# Binding a HicB-like antitoxin

How can a small protein cover a surface where greasy side chains lie beside many acidic ones? Hydrophobic groups gain from leaving water, while charged groups usually need a partner to make up for the water they lose. That is the problem posed by this site on the HicB-like antitoxin of toxin-antitoxin system domain-containing protein from Exiguobacterium. All structures and outcomes here are model predictions, and none comes from an experiment.

Target sequence: MQKFKYYAVITPDLEDGGFLVRFPDLENVYTEGETLLESVKHAEEVLESMLEVMIDYNDEFSPPSPVSEITIAEGESLVAVEVNVTPKGTTGDFRR

Starting minibinder, 63 residues: QRRRFLLAQIKLFARRRLSPRKYKEFERELEQAENVEEIFEVIKKFMPGRHRRMYRIIQRVLQ

The two are predicted to dock like this:
Amino acid sequence: MQKFKYYAVITPDLEDGGFLVRFPDLENVYTEGETLLESVKHAEEVLESMLEVMIDYNDEFSPPSPVSEITIAEGESLVAVEVNVTPKGTTGDFRR
Amino acid sequence: QRRRFLLAQIKLFARRRLSPRKYKEFERELEQAENVEEIFEVIKKFMPGRHRRMYRIIQRVLQ
Repeated sequence: MQKFKYYAVITPDLEDGGFLVRFPDLENVYTEGETLLESVKHAEEVLESMLEVMIDYNDEFSPPSPVSEITIAEGESLVAVEVNVTPKGTTGDFRR
Repeated sequence: QRRRFLLAQIKLFARRRLSPRKYKEFERELEQAENVEEIFEVIKKFMPGRHRRMYRIIQRVLQ
């Protein structure tokens, strides 16, 4: 089990309502929600799932940027998202 | 690589919204789709009403 923390940017969806979620440091990782709270929950789920996929396939991915390097537009929210990932092929040291 | 990511995100979205039986049907049809248009049609078939935001997410992932 390994801990990961990334910042997500949550943007109101002015076309269809609800919210869109992106991760500045993780290209191609997105999700959505009907409410801000739902969007945060979905951000946790997608982050965990996509990191699990990337680790399982030995894909490279960027480390998290410090908050000071992340720029958001007016109306967007910045949320710290922390997840624990246990890769499928990892039976390792303490995981029993 | 982008296709693998796209499919994983679509499956996560669908798992939250479909019964287990419908999810297995969706997953099977999704894995058979050969292009973005076919993927979109599978999403629309199984999850009408949620497809517009999912369509925008698909476009961003493929960009």

Binder helix 1 lies along the target helix that carries V46, M50, V53 and Y57. Binder helix 4 meets the target's strands around L20, Y30 and E32, along with the acidic D13, E15 and D16. Each design makes its swaps in the current lead, the best binder so far, which at first is the starting sequence.

## Helix 1 and the edges of the site

Q: Binder E27, on helix 2, has no lasting contact with the target. Is the E27R design predicted to bind more tightly than the current lead?

A: No, predicted binding is essentially unchanged, and the starting sequence stays. The arginine cannot be placed with confidence. This position probably lies too far from the acidic surface for a charge reversal to matter.

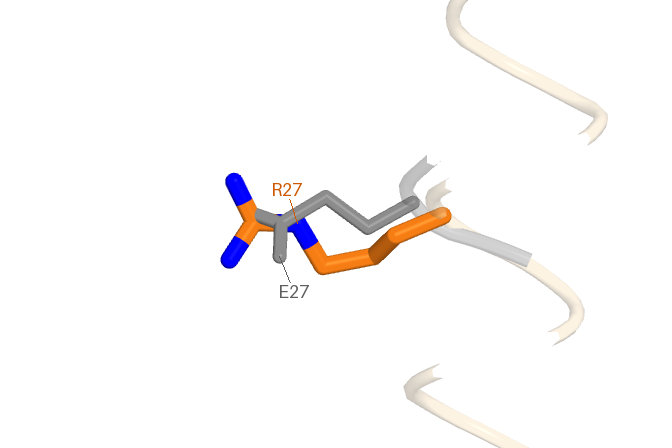
Binder swap E27R, with the old side chain gray and the new one orange; target residues, blue in these close-ups, are too distant to appear here. The close-ups each come from a single predicted structure, whose polar contacts are dashed; the description keeps to bonds found in a majority of the models.

Q: Binder A8, on helix 1, rests against target M50. Would A8V be worth keeping for predicted binding?

A: Yes, modelled binding improves, and A8V joins the current lead. Valine still meets M50, and its extra methyl groups probably cover that hydrophobic patch more fully. Elsewhere, binder R16 gains a salt bridge to target E32, while binder R53 loses a hydrogen bond to the backbone of target G33.

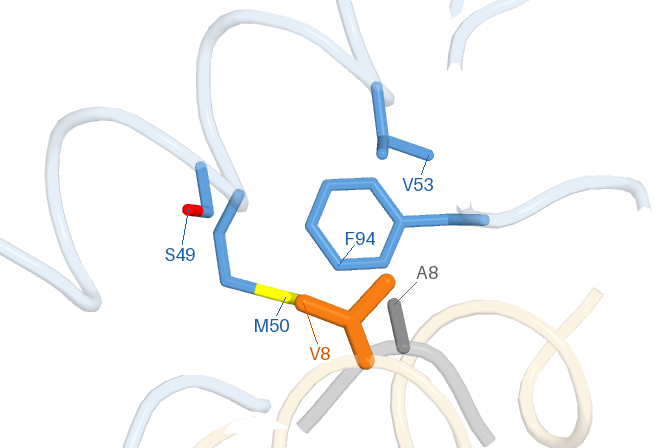
Binder swap A8V beside target S49, M50, V53 and F94.

Q: Binder V8 touches target M50, and binder R60, on helix 4, lies against target Y30. What happens to predicted binding with V8L and R60V together?

A: It likely goes down, so neither swap is kept. Leucine reaches target S49 as well as M50, and valine keeps the Y30 contact. Leucine may be too bulky, or valine may cover the ring less well, but the pair does not separate these possibilities.

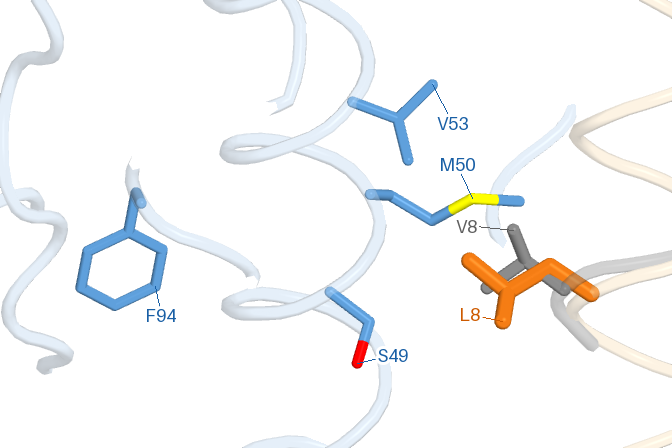
Binder swap V8L with target S49, M50, V53 and F94.

Q: Binder K11 sits on helix 1 without a consistent target partner. With K11V, would the binder be expected to hold on more firmly?

A: No, less firmly in the prediction, so K11 stays. Valine finds no regular partner either, and binder Q9 loses touch with target M50. The cause may be indirect, since valine suits helices less well than lysine and removes a positive charge near an acidic target.

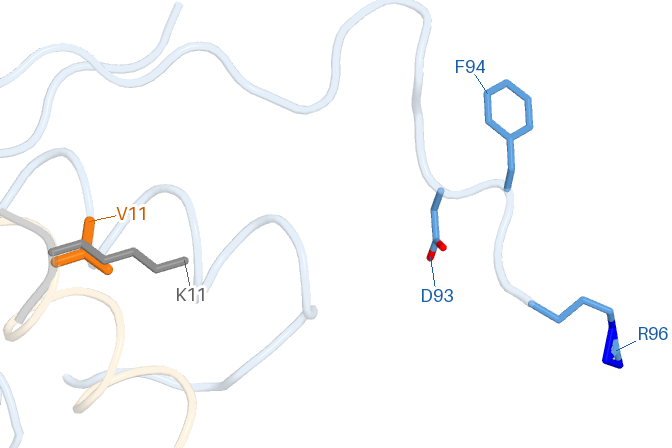
Binder swap K11V near target D93, F94 and R96.

## Arginines at the acidic patches

Q: Binder R4, on helix 1, touches target Y57 and forms a salt bridge with D59. Binder R53, on helix 4, lies against target D13, L20 and E32, pairs with the charges of E32 and E34, and hydrogen-bonds to the D16 and G17 backbone. Is the prediction for R4Q with R53K better, worse or a tie?

A: Better, and both swaps enter the current lead. Glutamine keeps target Y57 but gives up the salt bridge. Lysine keeps the packing and the G17 bond, and now pairs with target D13 instead of E32 and E34. Binder I57 gains contact with target L20, while binder Q9 loses target V46. This design alone cannot assign the credit to either swap.

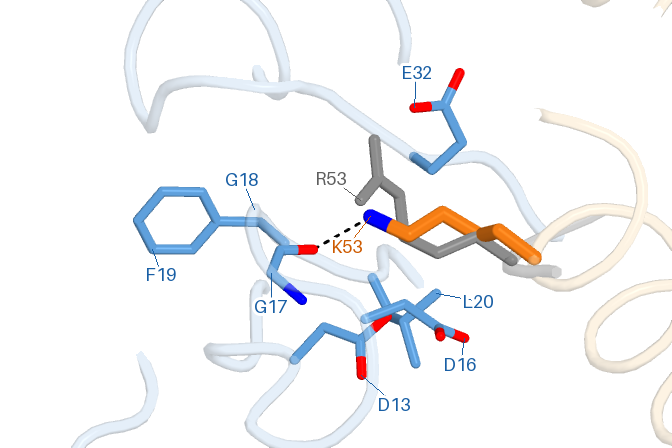
Binder swap R53K among target D13, D16, G17, L20 and E32.

Q: Binder R16, on helix 1, hydrogen-bonds to target T31 and H42, leans on H42, and forms salt bridges with E32 and E45. Is R16A predicted to bind more tightly than the current lead?

A: No, computed binding is essentially unchanged, and R16 stays. Alanine only grazes H42. Binder Q1 gains a hydrogen bond to target D59, binder Q9 regains target V46, and binder R17 pairs with target E38. These gains may compensate, or the arginine's bonds may barely repay the cost of shedding water.

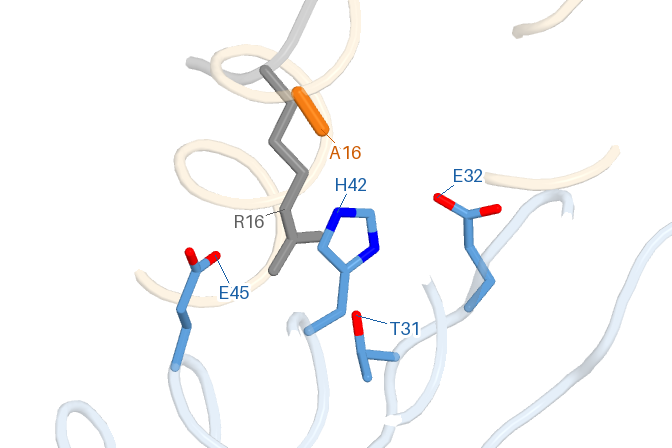
Binder swap R16A facing target T31, E32, H42 and E45.

## Around target N28

Q: Binder V61, on helix 4, touches target N28 and Y30. Going by the prediction, would V61I be worth keeping?

A: Yes, predicted binding improves, and the current lead takes V61I. Isoleucine contacts only Y30, perhaps fitting the ring more snugly. The benefit could also arise on helix 1, where binder F5 now touches target D59 and binder Q9 recovers target V46.

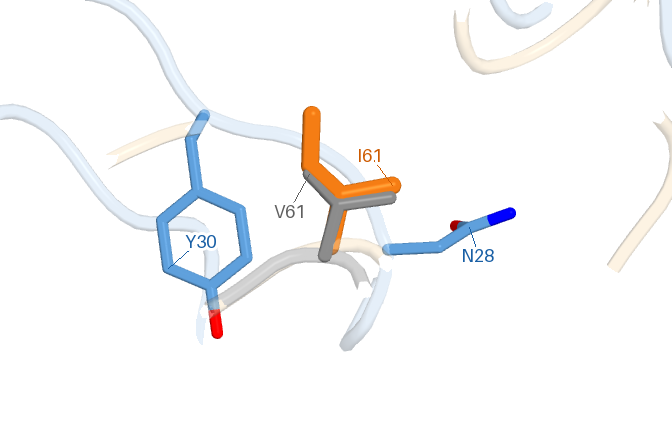
Binder swap V61I beside target N28 and Y30.

Q: Binder F5, on helix 1, sits against target M50, V53, M54 and D59. What happens to modelled binding in the F5Y design?

A: It likely goes up, and F5Y is carried forward. Tyrosine keeps the hydrophobic contacts, adds target N28 and hydrogen-bonds to D59. Its hydroxyl appears to satisfy the polar edge of the patch while its ring covers the greasy middle.

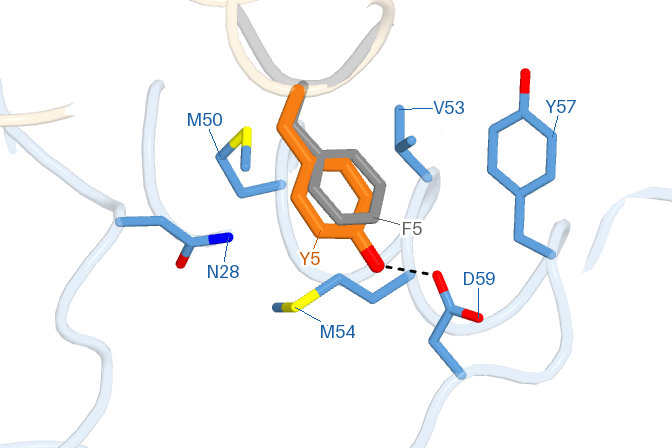
Binder swap F5Y with target N28, M50, V53, M54 and D59.

Q: Binder R2, at the start of helix 1, makes no persistent target contact. Would R2I give a firmer predicted hold?

A: No, the computed hold is less firm, and R2 stays. Isoleucine merely brushes target N28, so the contacts do not explain the decline. Losing positive charge near an acidic target is one possible cause.

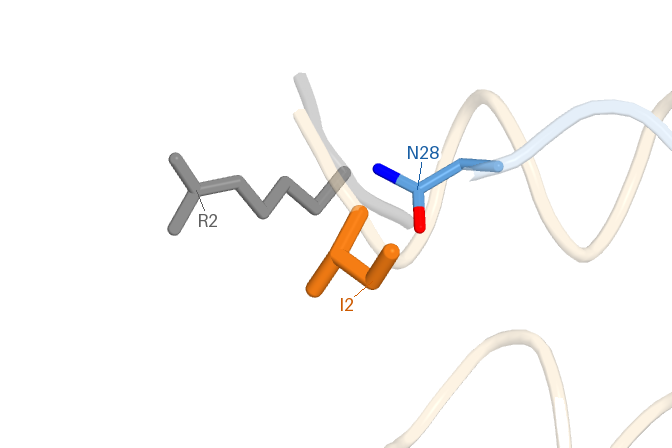
Binder swap R2I near target N28.

## Helix 2 and the target's strands

Q: Binder E27, on helix 2, still has no regular target partner. In the current lead, is E27R predicted to be better, worse or a tie?

A: A tie, so E27 remains. Arginine forms no lasting contact either, which suggests that extra positive charge does little this far from the interface.

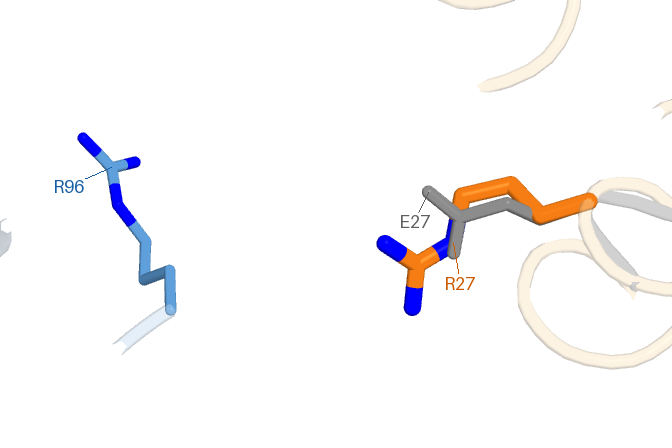
Binder swap E27R with target R96.

Q: Binder I57, on helix 4, rests on target L20 and E32. Is the I57H design expected to bind more tightly than the current lead?

A: No, predicted binding is weaker, and I57 stays. Histidine touches target Y30 and T31 instead and hydrogen-bonds to the Y30 backbone, while binder K53 loses its packing against target D13 and L20. The new bond apparently cannot replace the nonpolar cover over L20.

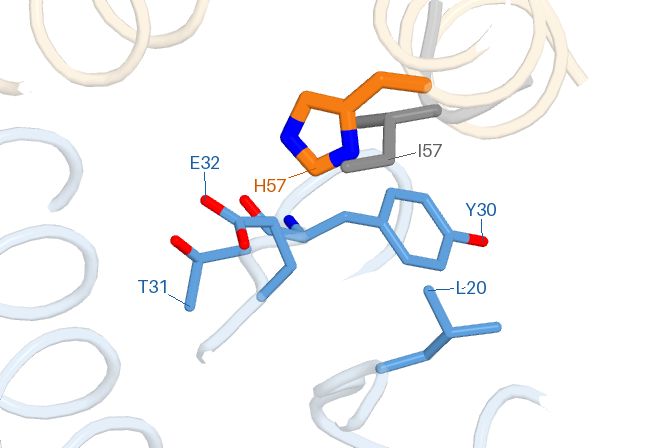
Binder swap I57H against target L20, Y30, T31 and E32.

## Along the target's helix

Q: Binder Q4 lies against target Y57. Would Q4R, which restores the starting residue, be worth keeping for predicted binding?

A: No, modelled binding declines sharply, and Q4 stays. Arginine keeps Y57 and regains the salt bridge to target D59, and binder I57 adds target T31, so the contacts offer no clear explanation. This single swap does show that the current lead favors glutamine here, and hints that R4Q contributes to the earlier paired gain.

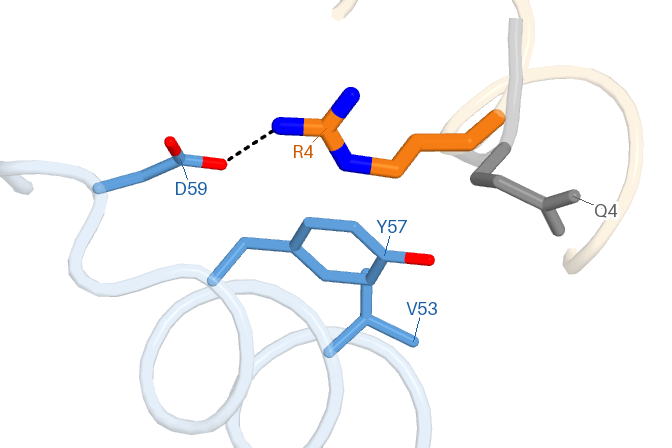
Binder swap Q4R beside target V53, Y57 and D59.

Q: Binder L12, on helix 1, sits against target V46. What happens to computed binding with L12F?

A: It likely goes down a long way, so L12 stays. The ring touches target H42, E45 and V46, but its neighbors lose contacts: binder V8 with target S49, binder Q9 with target V46, and binder R16's hydrogen bond with target T31. Phenylalanine probably crowds the space between the helices.

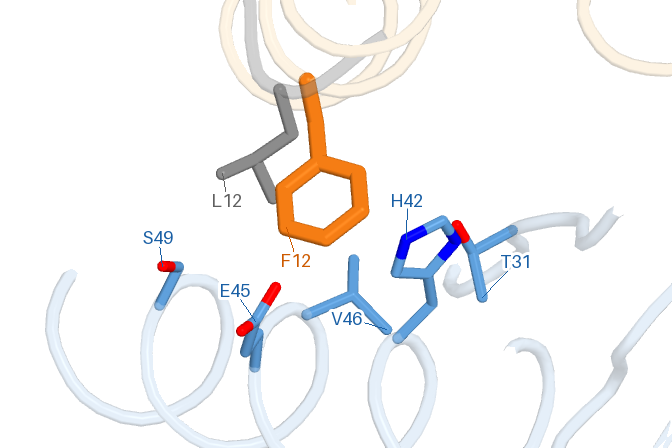
Binder swap L12F among target T31, H42, E45, V46 and S49.

Q: Binder Q4 touches target Y57, and binder R17, farther along helix 1, forms a salt bridge with target E32. With Q4R and R17Y, would the modelled binder hold on more firmly?

A: No, it is predicted to hold less firmly, and both swaps are dropped. Binder R4 touches target V53 and Y57 and pairs with D59. Tyrosine replaces the E32 salt bridge with a hydrogen bond, and binder V8 loses target S49. Given its effect alone, Q4R could account for the decline, leaving the role of R17Y uncertain.

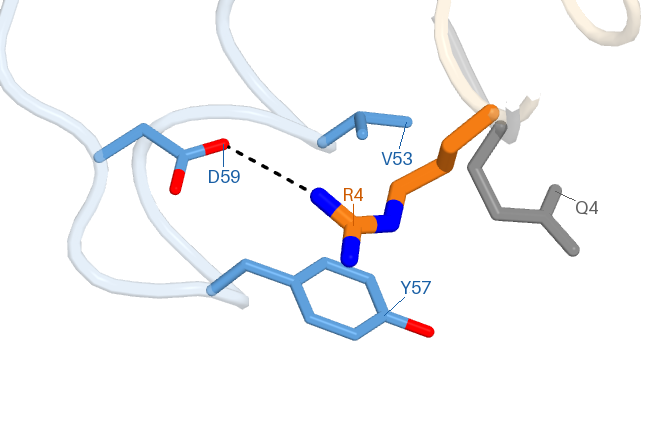
Binder swap Q4R, from the design that also carries R17Y, with target V53, Y57 and D59.

Q: Binder Q9, on helix 1, hydrogen-bonds to the backbone of target N28 and Y30 and nestles against V46 and M50. Does the prediction for Q9K come out better, worse or tied?

A: Far worse, and Q9 is retained. Lysine keeps the N28 bond but only touches Y30, and it leaves V46 and M50. Binder V8 and K11 pick up target F94, while binder K53 and I57 lose packing against target D13 and L20, respectively. An amide can both donate and accept hydrogen bonds, whereas lysine only donates, so it probably matches this backbone poorly and may bury a charge.

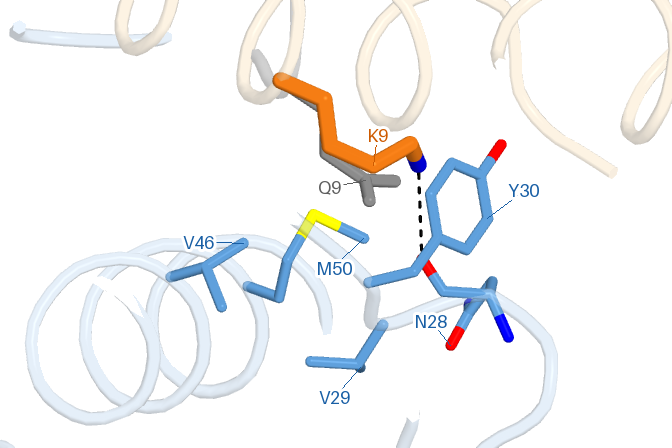
Binder swap Q9K with target N28, V29, Y30, V46 and M50.

Q: Binder Q4 has target Y57 as its partner. Is Q4F predicted to bind more tightly than the current lead?

A: No, computed binding is weaker, and Q4 stays. Phenylalanine touches target V53 as well as Y57, while binder V8 loses target S49. Like arginine, it is larger than glutamine, so extra bulk here may disturb how helix 1 settles.

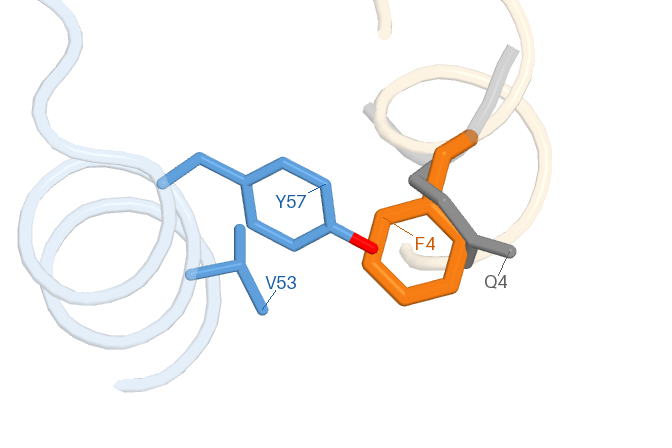
Binder swap Q4F next to target V53 and Y57.

## Target Y30 and the acidic loops

Q: Binder R60, on helix 4, lies across target Y30. Would R60K be worth keeping for predicted binding?

A: Not especially, as modelled binding barely changes, and R60 remains. Lysine also rests on Y30. Both residues offer a long, positively charged side chain, which probably makes them interchangeable against this ring.

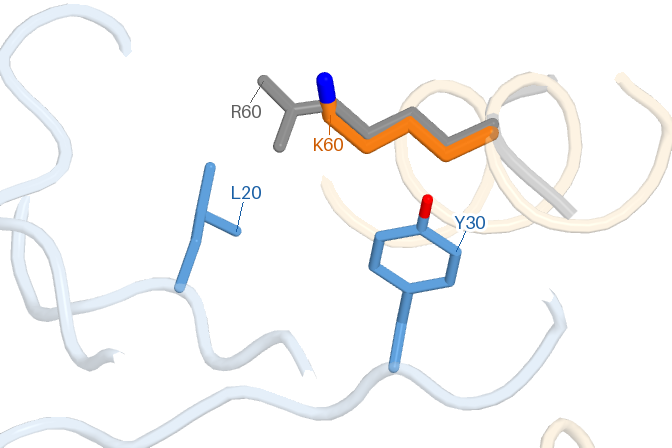
Binder swap R60K near target L20 and Y30.

Q: Binder Y5 touches target N28, M50, V53 and M54 and hydrogen-bonds to D59. Binder R52, on helix 4, lies against target D16 in a salt bridge. What happens to predicted binding with Y5H and R52S?

A: It likely goes down, and the current lead stands. Histidine hydrogen-bonds to target N28 and D59 and keeps M50 and M54, but loses V53. Serine offers D16 only a hydrogen bond. Binder Q1 gains contact with target D59, and binder I57 with target T31. The smaller ring, the lost salt bridge or both may be responsible.

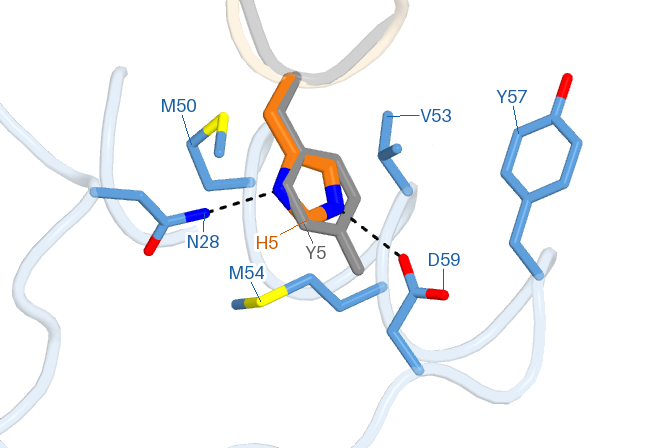
Binder swap Y5H with target N28, M50, V53, M54 and D59.

## The whole interface

The best design overall carries R4Q, F5Y, A8V, R53K and V61I. It is predicted to bind far better than the start, and its interface is modelled with confidence.

Final sequence: QRRQYLLVQIKLFARRRLSPRKYKEFERELEQAENVEEIFEVIKKFMPGRHRKMYRIIQRILQ

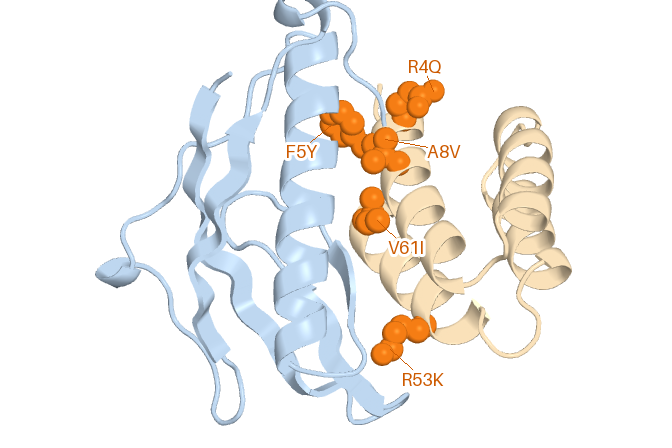
The final complex, with the target pale blue, the binder pale orange and the side chains that differ from the start as orange spheres.

On binder helix 1, the predictions favor closely fitted side chains. Tyrosine at position 5 covers target M50, V53 and M54 while bonding to D59. Valine at 8 and leucine at 12 supply moderate hydrophobic bulk. Glutamine suits both position 9, where it bonds to the backbone of target N28 and Y30, and position 4, beside target Y57.

On binder helix 4, they favor isoleucine at 57 and 61, against target L20 and Y30, respectively. Around this core, binder R52, K53 and R56 face target D13, E15 and D16, and binder R17 pairs with target E32, although none of these charges is tested alone. There is more freedom at binder position 16, which tolerates alanine, at 60, which accepts lysine, and at 27, which takes either charge.

The predictions argue most strongly against arginine at binder position 4, lysine at 9 and phenylalanine at 12. They also disfavor phenylalanine at 4, histidine at 57, and branched hydrophobic replacements for binder R2 or K11. An added salt bridge or a larger ring does not guarantee a predicted gain, and the favored swaps are modest ones that largely preserve the packing and hydrogen bonds around them.